Client: My target is a nucleotidyltransferase. The site is mostly loops, beside a short strand, and my binder is an 85-residue minibinder.

Target: MTDFEGLIRVLVEGQVEFILVGGAAATAHGSSRLTTDLDVVYGRSKQNLDRLASCLAPHHPYLRGAPEGLPFQFDARTLRSGLNFTLITDLGALDLLGEIPGGGRYEDLLPHTIELDLFGVSCRCVTLSRLIDVKRAAGRPKDFDALAELEAIREEQDSGGTQ

Starting binder: MKIVEEKLEEALKKADKISDEELLKKFREVSREFLKEEGIDDEEEIENVARTLFDAFKEFKEEGFDDLVLAGLFIYIENMFRPPR

Modelled complex:
């Protein structure tokens, strides 16, 4: 079971540059769909990779689903070598995304974020409209229900705001 | 995915019989096929994935994980590069 508060607090207190995306972002915008991992887009500057490695290493990140004993070193060098990491940690499932289809990298998403107060800490979350755009760009049938819910939430917000 | 795994397996069967340069060329073929599945035709990204797989191969061999190299490299492709959905 993923400790969303714990993961978010670790990242924020580690001063990591990240943006909430995926299911947690949808939940922040009012989605009722259950999500089981934390998805974040992370900045790939050298400084941020050092911060990310430092704050998460104590929670023993490992490749999700990899057999016990397969070598994996969670450090800044490994983060530079990869791009999108699907991890399991002592705090649960965490996806570190260097780039997302339809949304780009951290710098591309940053103008399309809001700041949220979650669990007493401030963090950035992708806007509802951009989250919808990302889901549309993916265009996958498994995302159909999630996209429909997000579009309905936006429509409710627009109707209440314009009337 | 099946083609990527087949190409990777073929490369690893020959790894002890060919030069590092020839092995890297085979990893570029694996990388190209993987990125084609992802809709990416970018030579810089093909090279990046190929070199990451090559470096991982060397590390796995140095650490004595000969029996796990195929599975390990495939897990790296799936969990260090492919976007989760």
């Amino acid at each position: 079971m993923t400790d969303f508060e714990g993961l978010i607090r670790v990242l924020v207190e580690g001063q990591v540059e990240f943006i909430l995306v995926g299911g947690a972002a949808a939940t922040a915008h009012g989605s009722s769909r259950l999500t089981t991992d934390l998805d974040v887009v992370y900045g790939r500057s050298k400084q941020n990779l050092d911060r990310l490695a430092s704050c998460l290493a104590p929670h023993h990140p490992y490749l999700r689903g990899a057999p016990e004993g397969l070598p994996f070193q969670f450090d800044a060098r490994t983060l530079r070598s990869g791009l999108n990491f699907t991890l399991i940690t002592d705090l649960g499932a965490l996806d570190l995304l260097g780039e997302i289809p339809g949304g780009g990298r951290y710098e591309d998403l940053l103008p399309h974020t809001i700041e949220l107060d979650l669990f007493g800490v401030s963090c950035r979350c992708v806007t509802l409209s951009r989250l919808i755009d990302v889901k549309r760009a993916a265009g996958r049938p498994k995302d159909f229900d999630a996209l429909a819910e997000l579009e309905a939430i936006r429509e409710e917000q627009d109707s209440g705001g314009t009337q | 995915m099946k083609i990527v795994e087949e190409k990777l397996e073929e490369a690893l069967k020959k790894a002890d019989k060919i030069s590092d340069e020839e092995l890297l060329k085979k990893f570029r073929e694996v990388s190209r096929e993987f990125l084609k599945e992802e809709g990416i035709d970018d030579e810089e990204e093909i090279e990046n994935v190929a070199r990451t797989l090559f470096d991982a191969f060397k590390e796995f061999k140095e650490e004595g994980f000969d029996d796990l190299v195929l599975a390990g490299l495939f897990i790296y492709i799936e969990n260090m590069f492919r976007p989760p959905r």

Consultant: All structures and binding effects here are computed predictions, with no experimental measurement behind them. At the start, the binder meets the site mainly through its third and fourth helices and its tail. Each round mutates the best binder so far, the incumbent, and is judged against it.

Client: Round 1 changes phenylalanine 60 to methionine and methionine 80 to threonine. What happens?

Consultant: It ranks worse, with no reliable placement on the target. In the incumbent, Phe60 rests against target Leu70 and Pro71, and Met80 against target Phe72 and Phe85. Either mutation could disturb that hydrophobic packing.

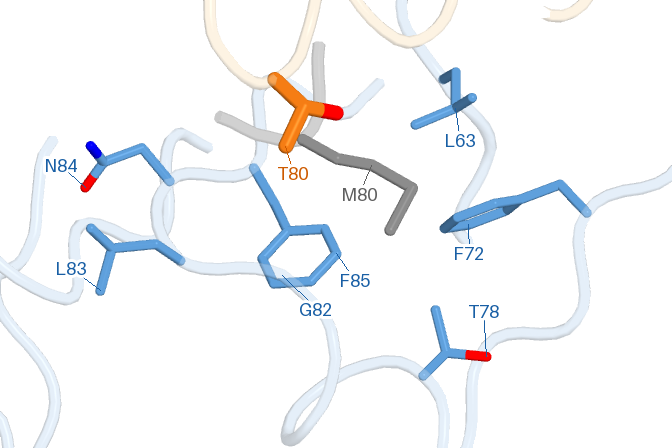
Methionine 80 to threonine, overlaid on the earlier pose, with the old side chain gray, the new orange, and target residues including Phe72 and Phe85 blue. Each close-up shows one of several predicted models, with close polar atoms joined by dashes; some don't hold up in repeat predictions, and the text doesn't count them.

Client: Round 2: asparagine 79 to tryptophan and arginine 85 to tryptophan?

Consultant: The predicted effect is negative, and the pose is uncertain. Binder Asn79 hydrogen-bonds to target Thr86, where a bulky ring may not fit. That could outweigh removing binder Arg85's positive charge from beside target Arg140.

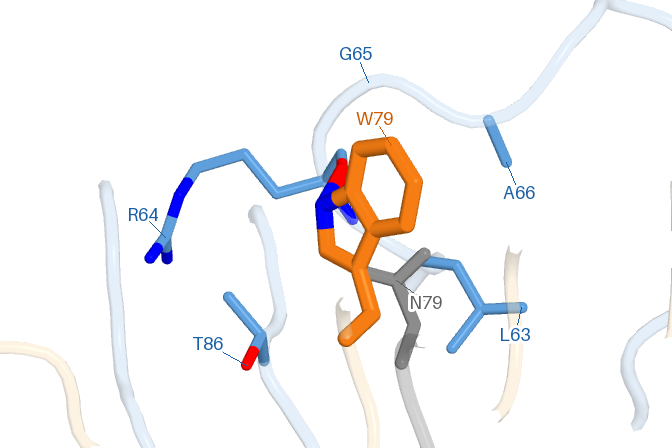
Asparagine 79 to tryptophan, near target Leu63 and Thr86.

Client: Round 3: phenylalanine 65 to glutamine and tyrosine 76 to phenylalanine?

Consultant: This ranks worse and lacks a trustworthy pose. Binder Tyr76 hydrogen-bonds to target Pro71's backbone, presumably through the hydroxyl that phenylalanine lacks. Binder Phe65's packing against target Gly69 and Pro71 may also be missed.

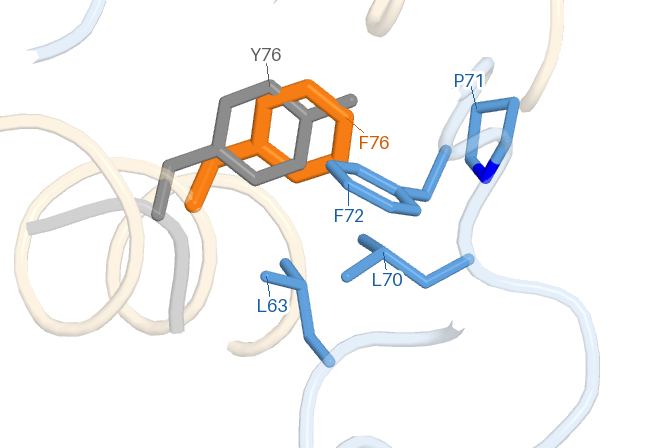
Tyrosine 76 to phenylalanine, near target Leu70 and Pro71.

Client: Round 4: glycine 72 to valine and methionine 80 to lysine?

Consultant: The pair ranks worse, without a dependable pose. Lysine would bring charge into a hydrophobic patch, while valine might crowd target Leu70, which the glycine only grazes.

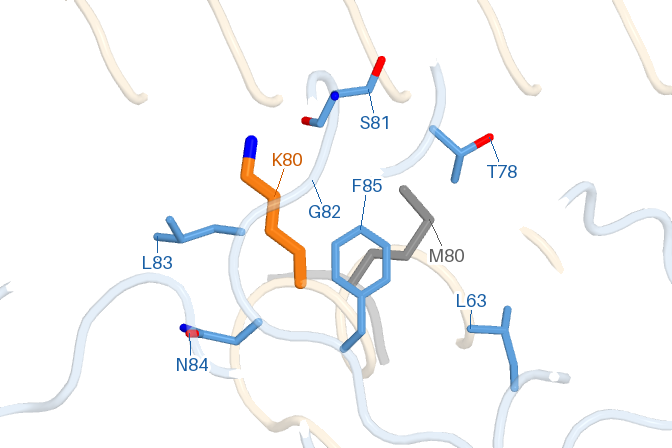
Methionine 80 to lysine, overlaid on the earlier pose near target Leu63 and Phe85.

Client: Round 5: lysine 26 to methionine and isoleucine 40 to leucine?

Consultant: The predicted effect is strongly positive, making this the incumbent. Position 26 has no lasting target contact before or after, and Leu40 gains only a faint one with target Glu99. The contacts don't explain the gain.

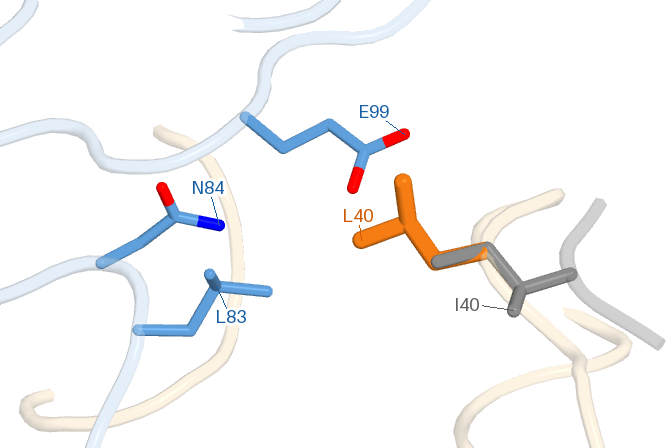
Isoleucine 40 to leucine near target Glu99, with the old binder overlaid on the new pose.

Client: Round 6: glutamate 38 to phenylalanine and glutamate 45 to phenylalanine?

Consultant: It ranks far worse and cannot be placed reliably. Binder Glu38 has no steady partner on the target, and Glu45 just brushes target Leu83, so lost contacts explain little. Greasy rings may suit these helix positions poorly.

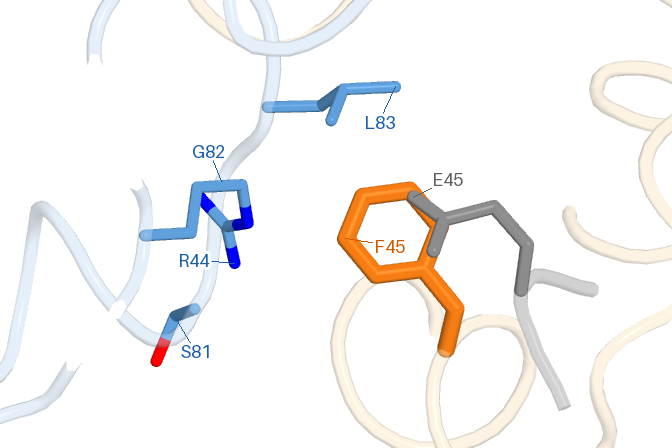
Glutamate 45 to phenylalanine, near target Ser81 and Leu83.

Client: Round 7: methionine 80 to glutamate and arginine 82 to tryptophan?

Consultant: The predicted effect is strongly negative, leaving the pose unresolved. Binder Met80 nestles among target Leu63, Phe72 and Phe85, where burying a charge is probably costly. Binder Arg82 only skims target Asn84, though tryptophan there could contribute.

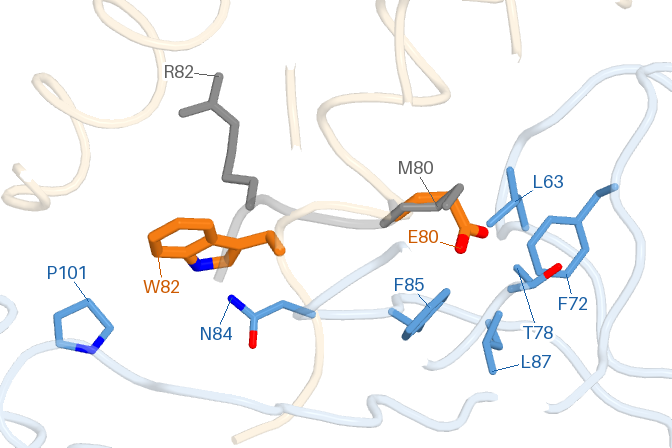
Methionine 80 to glutamate and arginine 82 to tryptophan, overlaid on the earlier pose near target Phe72, Asn84 and Phe85.

Client: Round 8: glutamate 45 to leucine and asparagine 48 to aspartate?

Consultant: That ranks worse. Leu45 gains packing against target Leu83, but position 48 loses its hydrogen bond to target Ser81's backbone. Binder Glu63 and Phe65 also lose their packing on target Pro71, so the losses may outweigh the gain.

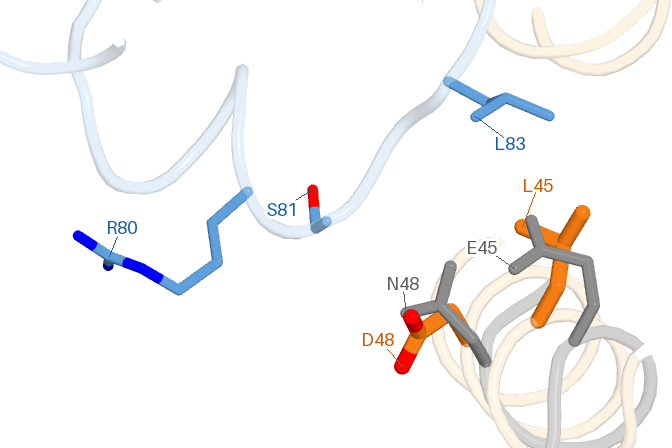
Glutamate 45 to leucine and asparagine 48 to aspartate, near target Ser81 and Leu83.

Client: Round 9: glutamate 78 to methionine and proline 83 to valine?

Consultant: It ranks far worse. Position 78 still grazes target Thr86, and 83 still meets target Pro101. Elsewhere, binder Asn48 loses its hydrogen bond, and Glu59 and Glu63 their packing against target Pro71. Proline's rigidity may help seat the binder.

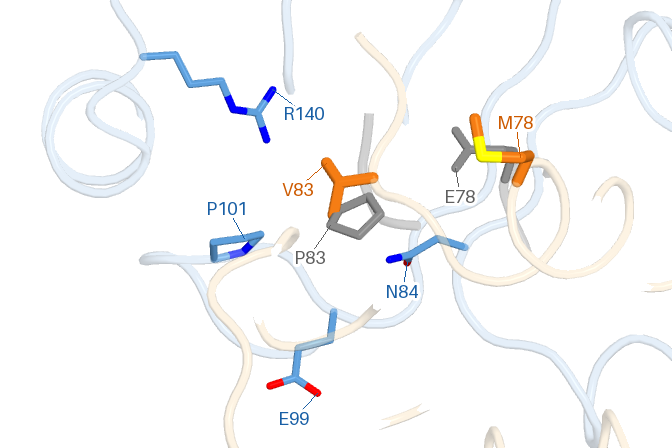
Glutamate 78 to methionine and proline 83 to valine, with target Asn84 and Pro101.

Client: Round 10: methionine 80 to leucine and phenylalanine 81 to proline?

Consultant: The predicted effect is strongly negative, and no credible pose emerges. Both original residues form backbone hydrogen bonds with target Asn84. Proline lacks an amide hydrogen and could break that pairing, while branched leucine may fit less well than methionine.

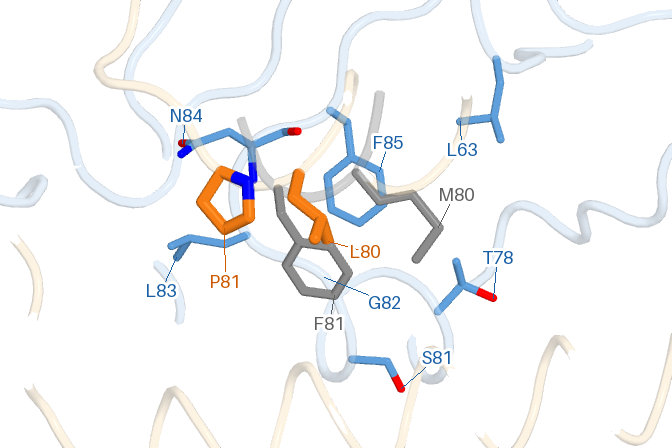
Methionine 80 to leucine and phenylalanine 81 to proline, overlaid on the earlier pose near target Asn84 and Phe85.

Client: Round 11: glutamate 63 to lysine and leucine 68 to methionine?

Consultant: This ranks better and becomes the incumbent. Lys63 touches target Pro71 less than glutamate does, while Met68 reaches target Pro67, where leucine has no steady contact. That added nonpolar contact plausibly helps.

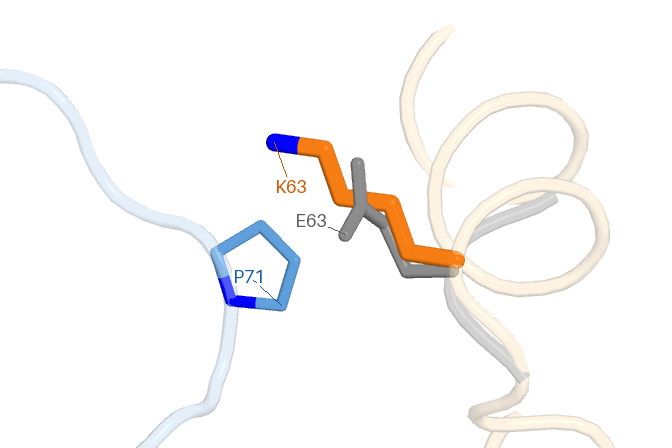
Glutamate 63 to lysine, near target Pro71.

Client: Round 12: asparagine 48 to threonine and proline 83 to asparagine?

Consultant: The predicted effect is negative. Asn83 stays against target Pro101 and adds a hydrogen bond to target Glu99's backbone, but Thr48 loses the one to target Ser81. That loss, or a looser tail, may be responsible.

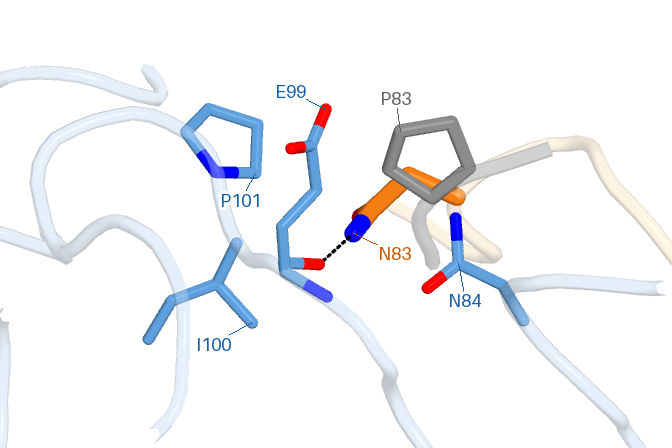
Proline 83 to asparagine, near target Glu99 and Pro101.

Client: Round 13: methionine 68 to leucine and methionine 80 to phenylalanine?

Consultant: It ranks far worse, with an uncertain placement. Binder Met68's contact with target Pro67 is at stake, but earlier incumbents tolerate leucine there. Suspicion therefore falls on a rigid ring crowding target Phe72 and Phe85.

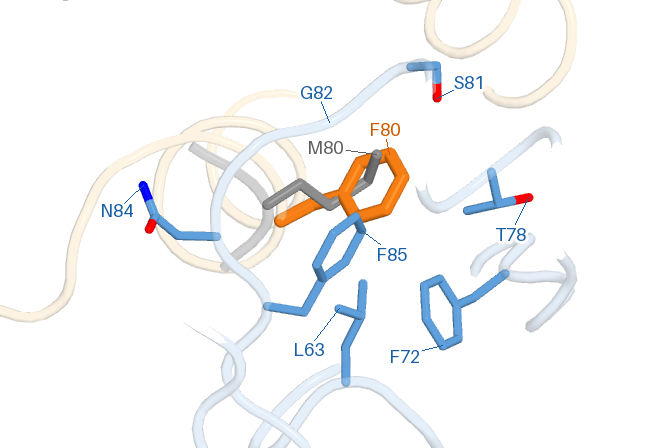
Methionine 80 to phenylalanine, near target Phe72 and Phe85.

Client: Round 14: arginine 82 to histidine and proline 83 to valine?

Consultant: The pair ranks far worse. His82 keeps a light touch on target Asn84 and adds one on Thr86, and Val83 retains target Pro101. These contacts don't explain the drop, though proline's backbone restraint is again missing.

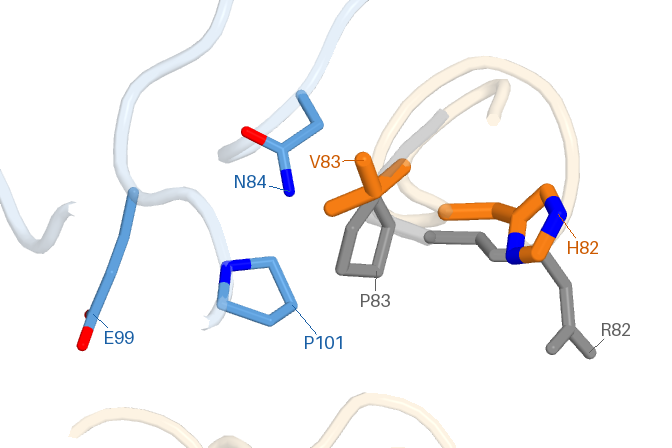
Arginine 82 to histidine and proline 83 to valine, near target Asn84 and Pro101.

Client: Round 15: valine 69 to serine and methionine 80 to lysine?

Consultant: The predicted effect is strongly negative, with no reliable pose. Binder Val69 has no lasting target contact, so charge in Met80's hydrophobic niche is the likelier cause, though serine could weaken the helix.

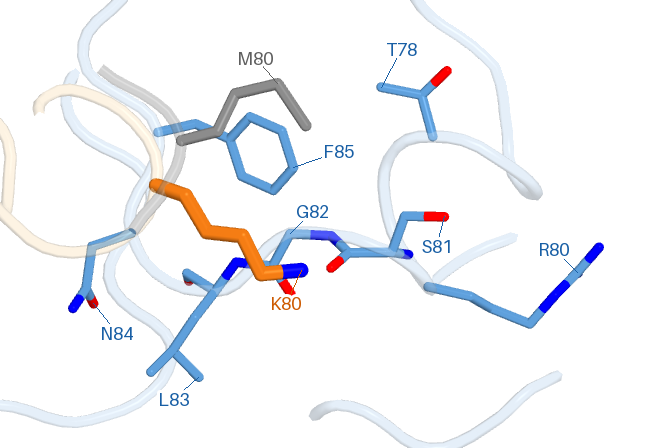
Methionine 80 to lysine, overlaid on the earlier pose near target Leu83 and Phe85.

Client: Round 16: phenylalanine 65 to glutamine and arginine 85 to tyrosine?

Consultant: It ranks worse. Where arginine makes only glancing contacts, Tyr85 lies against target Leu97, Ile100 and Arg140, and its backbone hydrogen-bonds to Arg140. Binder Glu45 and Asn79 gain contacts too. However, Gln65 lets go of target Gly69, Leu70 and Pro71, which may matter more.

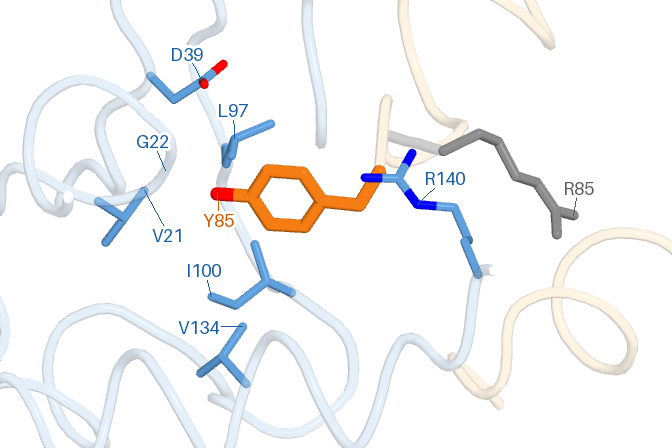
Arginine 85 to tyrosine, near target Leu97, Ile100 and Arg140.

Client: Round 17: glutamate 45 to aspartate and phenylalanine 65 to leucine?

Consultant: The predicted effect is positive, and both mutations carry forward. Asp45 gains a salt bridge with target Arg105, despite the like charge of target Glu99 nearby. Leu65 keeps only target Pro71, while binder Met68 picks up target Leu70 and binder Asn48 loses its hydrogen bond. Leucine may preserve enough nonpolar cover where glutamine does not.

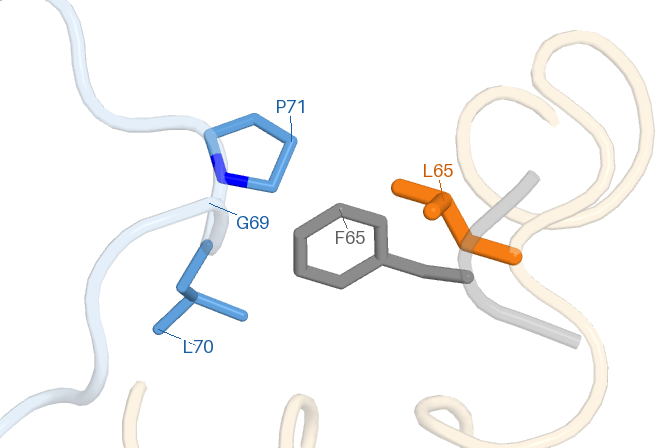
Phenylalanine 65 to leucine, near target Gly69, Leu70 and Pro71.

Client: Round 18: aspartate 42 to asparagine and valine 69 to leucine?

Consultant: This ranks better and takes over as incumbent. Position 42 trades a salt bridge with target Arg105 for a faint touch, and position 69 still has no steady target contact. The contacts don't account for the improvement.

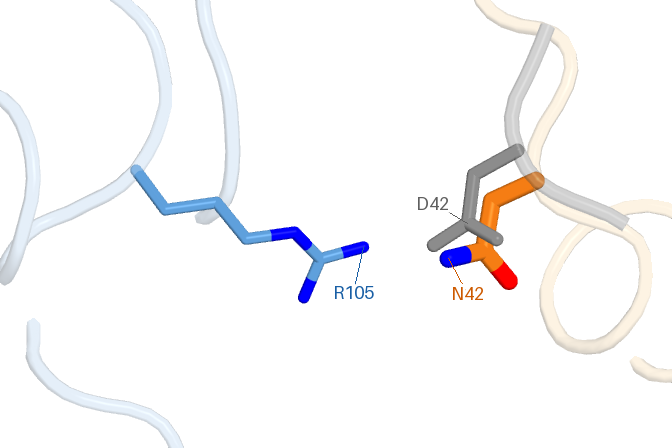
Aspartate 42 to asparagine, near target Arg105.

Client: Which design is best overall?

Consultant: The round 18 design, which ranks far better than the start and has a confidently predicted interface. It carries Met26, Leu40, Asn42, Asp45, Lys63, Leu65, Met68 and Leu69.

Final binder: MKIVEEKLEEALKKADKISDEELLKMFREVSREFLKEEGLDNEEDIENVARTLFDAFKEFKEKGLDDMLLAGLFIYIENMFRPPR

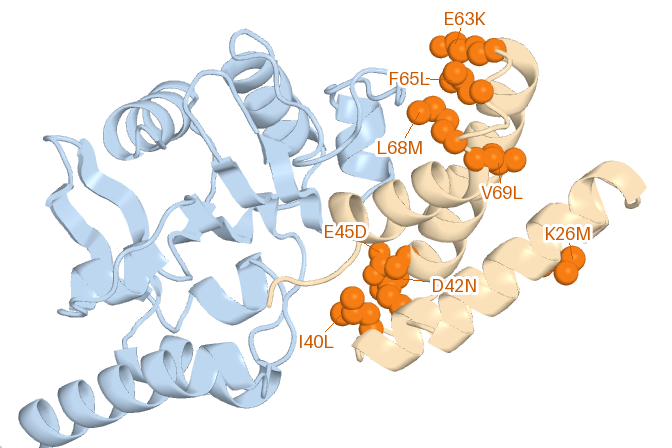
The final complex, with the target pale blue, the binder pale orange and side chains that differ from the start as orange spheres.

Client: So what does this target want from a binder?

Consultant: The predictions favor hydrophobic packing around a backbone pairing. Binder Asn79, Met80 and Phe81 hydrogen-bond along target Leu83, Asn84 and Thr86. Position 79 appears to suit a small polar side chain, and position 80 a flexible, unbranched, nonpolar one reaching target Leu63, Phe72 and Phe85.

Over the target's Leu70 and Pro71 loop, the favored binder places aromatic Phe60, hydrogen-bonding Tyr76 and nonpolar side chains at 65 and 68. At the edges, it keeps Pro83 against target Pro101 and sets Asp45 by target Arg105.

Because the mutations come in pairs, these individual preferences are inferences. With that limit, the predictions argue against replacing binder Met80 or Pro83, and against glutamine at 65, proline at 81, or bulky rings at 38, 45 and 79. They also discourage gaining peripheral contacts at the expense of packing on the target's Pro71 loop.